Shaping a nanobody against 2-hydroxy-3-oxopropionate reductase

A phenylalanine on a β-strand, among leucines, methionines and an isoleucine, marks the site considered here on Escherichia coli 2-hydroxy-3-oxopropionate reductase. The binder is a nanobody of 117 residues. All structures and outcomes below are computed predictions, untested by experiment.

Target sequence: MKLGFIGLGIMGTPMAINLARADHQLHVTTIGPVADELLSLGAVSVETARQVTDASDIIFIMVPDTPQVEDVLFGENGCTKASLKGKTIVDMSSISPIETKRFARQVNETGRRLSRCASLRR

Starting nanobody: QVQLVESGGGLVQSGDSLRLSCTASGRKSLYLIMGWYRQAPGKRRELVADINLLLGIKYADSVKGRFTISRDNTKDTVYLQMNSLKPEDTAVYYCNALVVQDDQDYWGKGTQVTVSS

Computed backbone of the complex, before any changes:
């Protein structure tokens, strides 16, 4: 399964490593360096969220706050600038349920029911 | 189609331990949340523990300190280590998983745990 991971901070890096260890093909992008362990597991570093999205079936977002999630989704090189058909976007960032629903509607308008923005609330 | 298969239930004495396992199989899927619920006779089904991809864990108050949940993403398997078992823990234990691709829950058939005095 081709996976994308956007945001490799303190929380995101261990999660990306766990996914790469589960034998998933992983494309990643982050500000700053990518951990050596992740690269040694075969993860591919790319420059933009669009590039991650183009290369992946499921895209995880793990960034600090609502403005960063919005930029990752809708910014100049954001996920919605790629083809979203058949793709799922999973927002793992700690943002409000209201903002999560708003972003999900905007993503779905660009890709119908082919993409999903989900939170880890339960 | 995703199937969840539980194992590890049984009859034990008070104070004993059991380890439950649940393996997800079928369509290639990613499991956002995996966890355990239980239902005792005459009671409603209740959450025991769950664990998400962020390694966030939630326990019912009644099992805190005695039960430990973990998951192995290479095997799509969730575990529940149940220590210091009490007769009050007697129930059918159900595996639950939230599949990213479907945005819906899947349930196992359940495994019986019986703790005698």

Numbering runs sequentially along each chain, without an antibody scheme. Initially, binder Leu30 in CDR1 rests on target Ile58 and Phe60, CDR2 covers target Met15 and its surroundings, and CDR3 reaches target Ile58 and Arg116. Each candidate carries mutations in the template, the best nanobody so far, and is compared with it.

1. According to the prediction, p.Leu54Pro + p.Asp103Ala makes the binder far better at holding the target. In CDR2, Pro54 keeps leucine's contacts with target Met15 and Met92, exchanges Met62 for Leu19, and adds a backbone hydrogen bond to Asn18. In CDR3, Ala103 largely gives up aspartate's contact with target Arg116. Binder Leu32 and Leu55 gain packing while Asn52 and Leu53 lose it. Proline may reseat the loop, but neither mutation is tested alone. This candidate becomes the template.

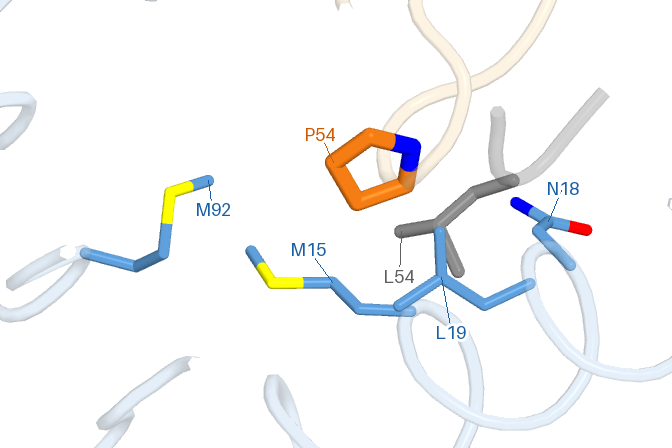
Mutation p.Leu54Pro near target Met15, Asn18, Leu19 and Met92, with the old binder overlaid on the new pose (old side chain gray, new orange, target blue). The close-ups each come from a single predicted structure, whose polar contacts are dashed; the discussion ignores those that don't recur across predictions.

2. On this prediction, p.Ile33Asp + p.Leu53Arg + p.Pro54Gly + p.Asn96Arg would make binding much weaker. In the template, Ile33 and Asn96 touch target Arg122, while Pro54 lies against target Met15, Leu19 and Met92. The candidate cannot be placed reliably, so its contacts are unknown. New charges and a more flexible CDR2 are both plausible causes.

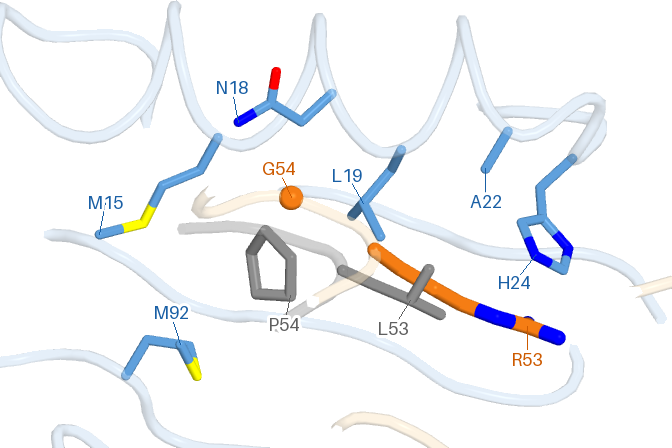
Mutations p.Pro54Gly + p.Leu53Arg, overlaid on the template's pose near target Met15, Leu19, His24 and Met92.

3. Relative to the template, p.Leu30Gly + p.Pro54Arg is likely very detrimental to binding. No dependable arrangement of the complex emerges. Glycine removes the side chain that covers target Ile58 and Phe60, and arginine brings a charge to proline's nonpolar seat. Either could account for the loss.

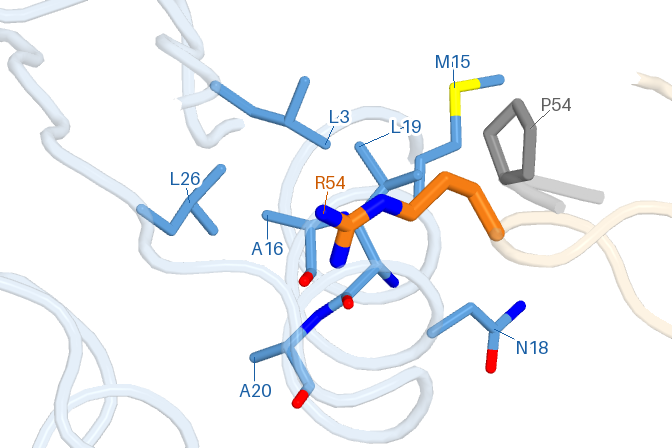
Mutation p.Pro54Arg, overlaid on the template's pose near target Met15, Asn18 and Leu19.

4. The prediction has p.Leu53Arg making the binder far worse at holding the target. Leu53 in CDR2 only grazes target Asn18, Leu19, Ala22 and His24, whereas arginine forms a hydrogen bond to His24. The cost of accommodating a long, positive side chain here presumably outweighs that bond.

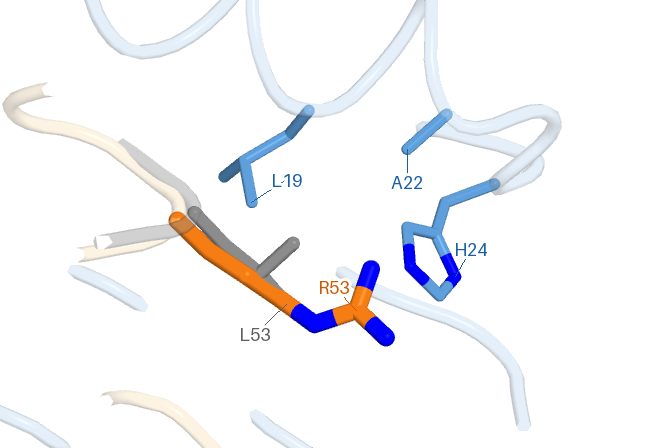
Mutation p.Leu53Arg beside target Leu19, Ala22 and His24.

5. As modelled, p.Leu30Val + p.Ile33Ala would make binding much weaker. Val30 keeps target Ile58 and picks up Met1 but no longer reaches Phe60, and Ala33 scarcely meets target Arg122, against which isoleucine rests. Binder Lys28 and Val100 also lose contacts. Shortening both CDR1 side chains appears to loosen the fit.

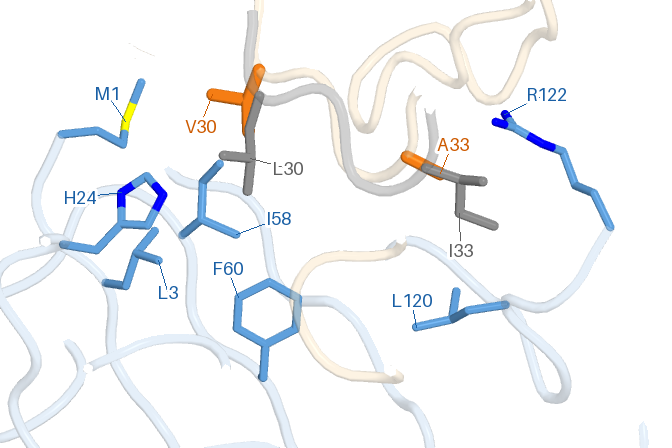
Mutations p.Leu30Val + p.Ile33Ala with target Met1, Ile58, Phe60 and Arg122.

6. The combination p.Ser29Val + p.Leu53Phe + p.Pro54Ala + p.Leu55Ile is expected to be detrimental to binding. Phe53 gains packing on target Leu19 and Ala22 and a backbone hydrogen bond to Asn18. However, Ala54 retains only target Met15, Ile55 loses leucine's hold on that methionine, and position 29 stays peripheral. The losses in CDR2 seem to exceed the gain.

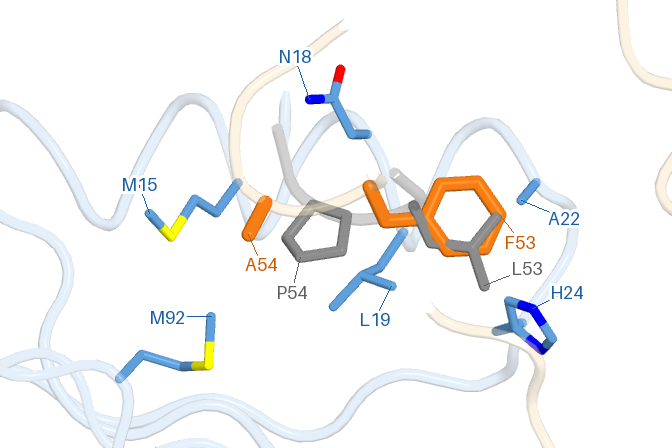
Mutations p.Pro54Ala + p.Leu53Phe with target Met15, Asn18, Leu19 and Ala22.

7. According to the prediction, p.Leu30Phe makes the binder better at holding the target. Phenylalanine preserves leucine's contacts with target Ile58 and Phe60 and extends to Met1 and Leu3. The broad, flat ring probably fills this hydrophobic surface more completely, and as the sole mutation it earns the credit. Phe30 enters the template.

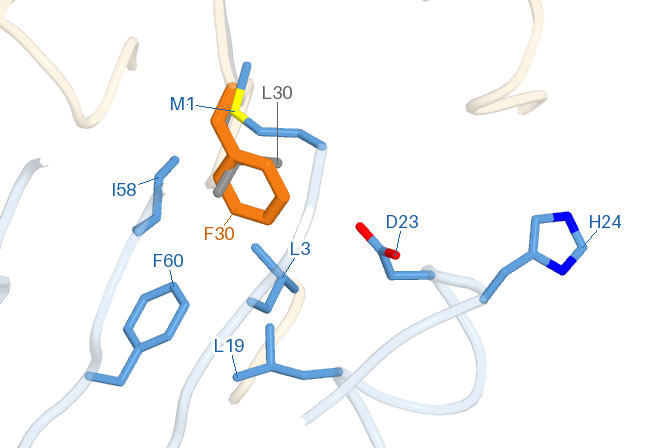
Mutation p.Leu30Phe among target Met1, Leu3, Ile58 and Phe60.

8. On this prediction, p.Leu53Glu would leave binding about the same. Glutamate replaces leucine's glancing contacts with a hydrogen bond to target His24, while binder Phe30 loses target Met1. Arginine bonds to the same histidine yet fares badly, which suggests that charge or length matters more than the bond itself. The template keeps Leu53.

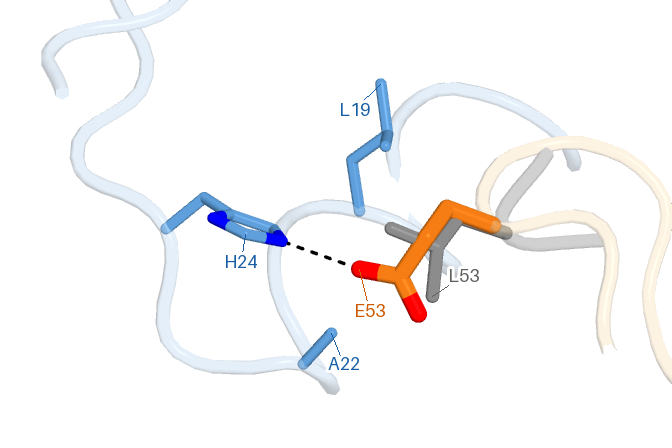
Mutation p.Leu53Glu beside target Leu19, Ala22 and His24.

9. Relative to the template, p.Ile33Thr + p.Asn96Ser is likely neutral for binding. Ile33 in CDR1 leans on target Arg121, and Asn96 in CDR3 forms a hydrogen bond to it; neither replacement holds a lasting contact. Interactions with this flexible side chain near the target's terminus apparently count for little. The template stands.

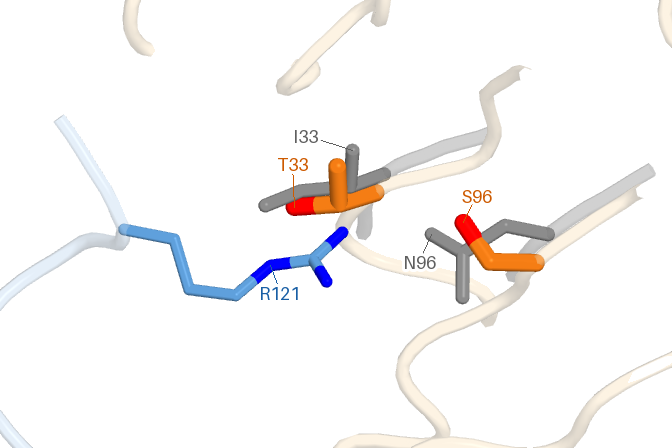
Mutations p.Ile33Thr + p.Asn96Ser near target Arg121.

10. In the model, p.Asn52Tyr makes the binder worse at holding the target. Asn52 in CDR2 only brushes target Leu120 and Arg121, and tyrosine does likewise, also skimming Met92. Binder Tyr37 in the framework even gains a hydrogen bond to target Arg122. These contacts do not explain the decline.

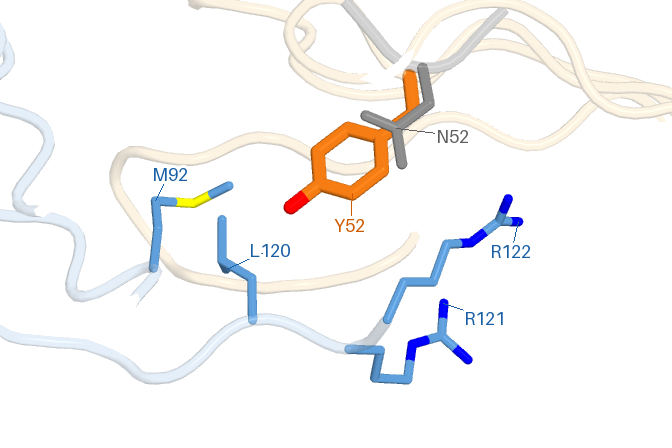
Mutation p.Asn52Tyr with target Met92, Leu120, Arg121 and Arg122.

11. As computed, p.Ile33Leu + p.Leu55Arg would make binding essentially no different. Position 33 shifts from target Arg121 to Arg122. Arg55 keeps target Met15, trades packing on Leu120 for Arg122, and forms hydrogen bonds to the backbones of those two. Further contacts appear elsewhere, but exposed polar bonds may merely replace bonds to water. Neither mutation is retained.

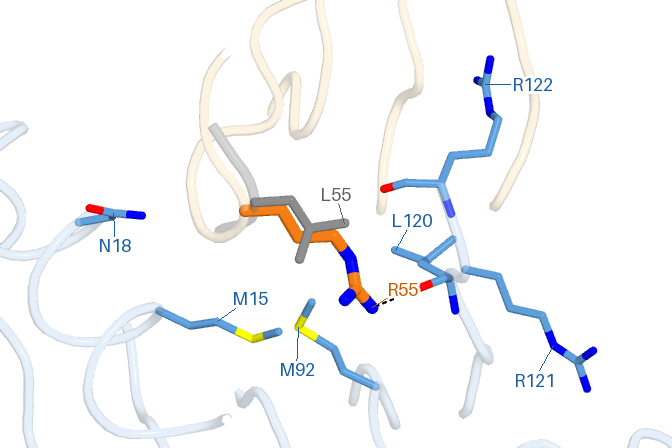
Mutation p.Leu55Arg with target Met15, Leu120 and Arg122.

12. The pair p.Asn52Phe + p.Leu53Gln is predicted to be detrimental to binding. Both positions start with slight contacts; now Phe52 settles on target Met92, Gln53 packs and bonds with target His24, and binder Asp50 forms a salt bridge with target Arg122. The added contacts leave the loss unexplained, although candidate 10 also suggests that a ring suits position 52 poorly.

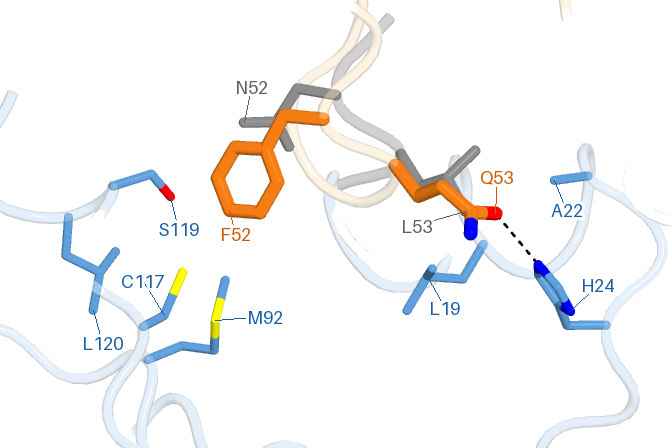
Mutations p.Leu53Gln + p.Asn52Phe with target His24, Met92 and Leu120.

13. According to the prediction, p.Leu53Phe + p.Asp102Tyr makes the binder far worse at holding the target. Phe53 lies against target Leu19, Ala22 and His24, more closely than leucine, while Tyr102 in CDR3 loses aspartate's faint contact with target Arg113. The contacts reveal no clear cause. Phe53 also occurs in the unsuccessful candidate 6, but neither case isolates it.

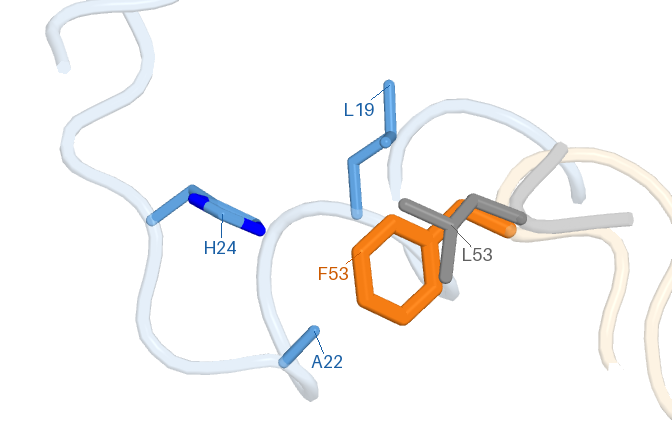
Mutation p.Leu53Phe beside target Leu19, Ala22 and His24.

14. On this prediction, p.Phe30Leu + p.Pro54Asp would make binding much weaker. The nanobody finds no convincing placement. Leu30 gives up the ring's wider reach, but candidate 1 docks with that leucine and differs from this one only at position 54. Aspartate is therefore implicated, probably because burying a charge against target Met15, Leu19 and Met92 is costly.

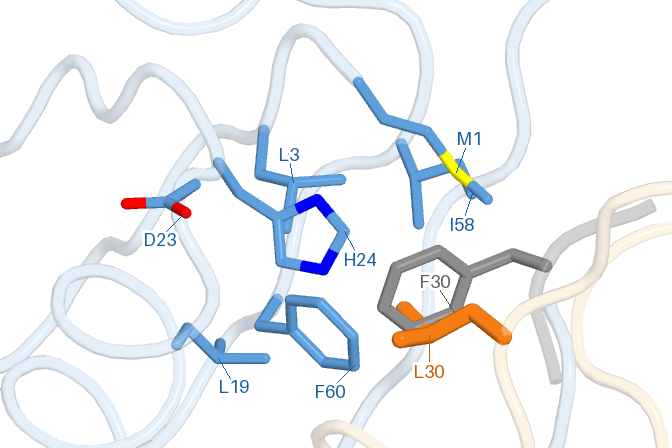
Mutation p.Phe30Leu among target Met1, Leu3, Ile58 and Phe60.

15. Relative to the template, p.Ser29Leu + p.Asp50Glu + p.Leu53Glu + p.Pro54Leu is likely beneficial for binding. Leu54 keeps all of proline's contacts and also reaches target Phe60, while Glu53 bonds to target His24. Positions 29 and 50 remain marginal. Binder Leu32 moves from target Phe60 to Leu120, and CDR1 loses its packing on target Met1. Fuller hydrophobic packing at 54 is a reasonable but unisolated explanation, and leucine's return cautions against crediting proline for candidate 1. All four mutations enter the template.

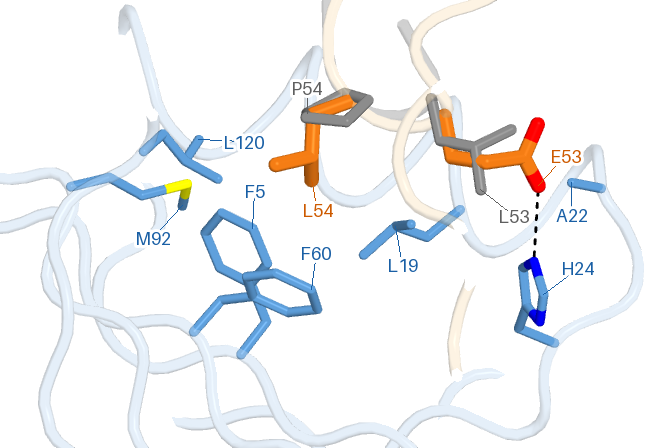
Mutations p.Pro54Leu + p.Leu53Glu with target Leu19, His24, Phe60 and Met92.

16. The model has p.Phe30Thr + p.Leu98Val making the binder far worse at holding the target. Phe30 spans target Leu3, His24, Ile58 and Phe60, whereas the small, polar threonine keeps only Ile58. Binder Val100 also loses target Val90. Position 98 in CDR3 has no persistent contact either way, so the missing ring is the likelier cause.

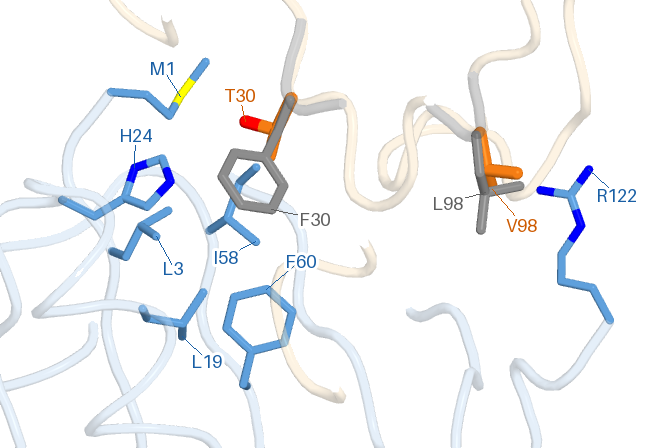
Mutations p.Phe30Thr + p.Leu98Val with target Leu3, His24, Ile58 and Phe60.

17. As predicted, p.Leu29Ala + p.Phe30Trp + p.Glu53Ser + p.Val100Tyr would make binding much weaker. The model yields no trustworthy complex. In the template, Phe30 and Val100 both press on target Ile58, so enlarging both may overcrowd that surface. Serine may also be too short to keep glutamate's bond to target His24.

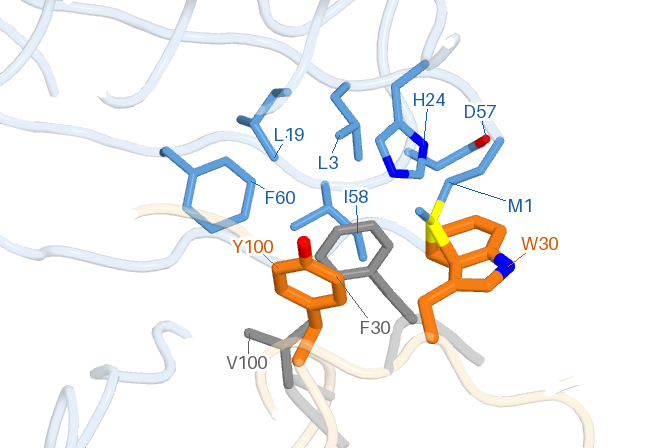
Mutations p.Val100Tyr + p.Phe30Trp with target Leu3, His24, Ile58 and Phe60.

Candidate 15 is the best design overall, with a confidently modelled interface and far better predicted binding than the starting nanobody. Its net change is p.Ser29Leu + p.Leu30Phe + p.Asp50Glu + p.Leu53Glu + p.Asp103Ala.

Final nanobody: QVQLVESGGGLVQSGDSLRLSCTASGRKLFYLIMGWYRQAPGKRRELVAEINELLGIKYADSVKGRFTISRDNTKDTVYLQMNSLKPEDTAVYYCNALVVQDAQDYWGKGTQVTVSS

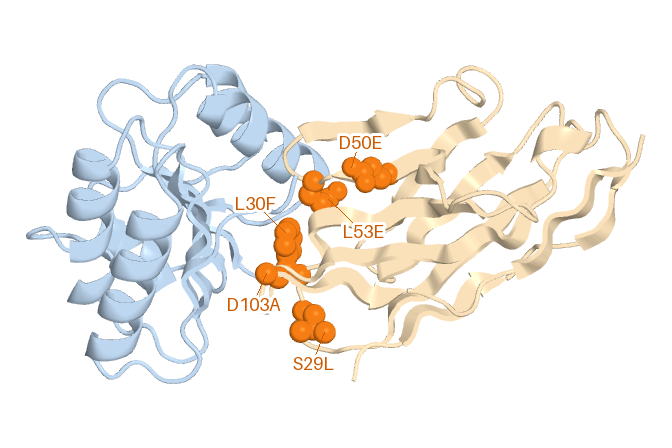
The final complex, with the target pale blue, the binder pale orange and side chains that differ from the start as orange spheres.

The predictions favor a binder that covers the hydrophobic surface around target Phe60 from two loops. Binder position 30 does best with phenylalanine, lying across target Leu3, His24, Ile58 and Phe60. Position 54 calls for a nonpolar residue, leucine or proline, against target Met15, Leu19 and Met92, with its backbone bonded to Asn18. Binder Leu32, Leu55, Val100 and Gln101 complete the packing, and position 53 accepts leucine or glutamate.

The predictions disfavor arginine at binder position 53, aspartate at 54 and tyrosine at 52. Evidence from combined mutations also argues against small residues at 30 or 54, arginine at 54, phenylalanine at 52 or 53, and enlarging 30 and 100 together. Extra hydrogen bonds at the rim bring no evident benefit, so the modelled preference is for nonpolar side chains of the right size at the center of the site.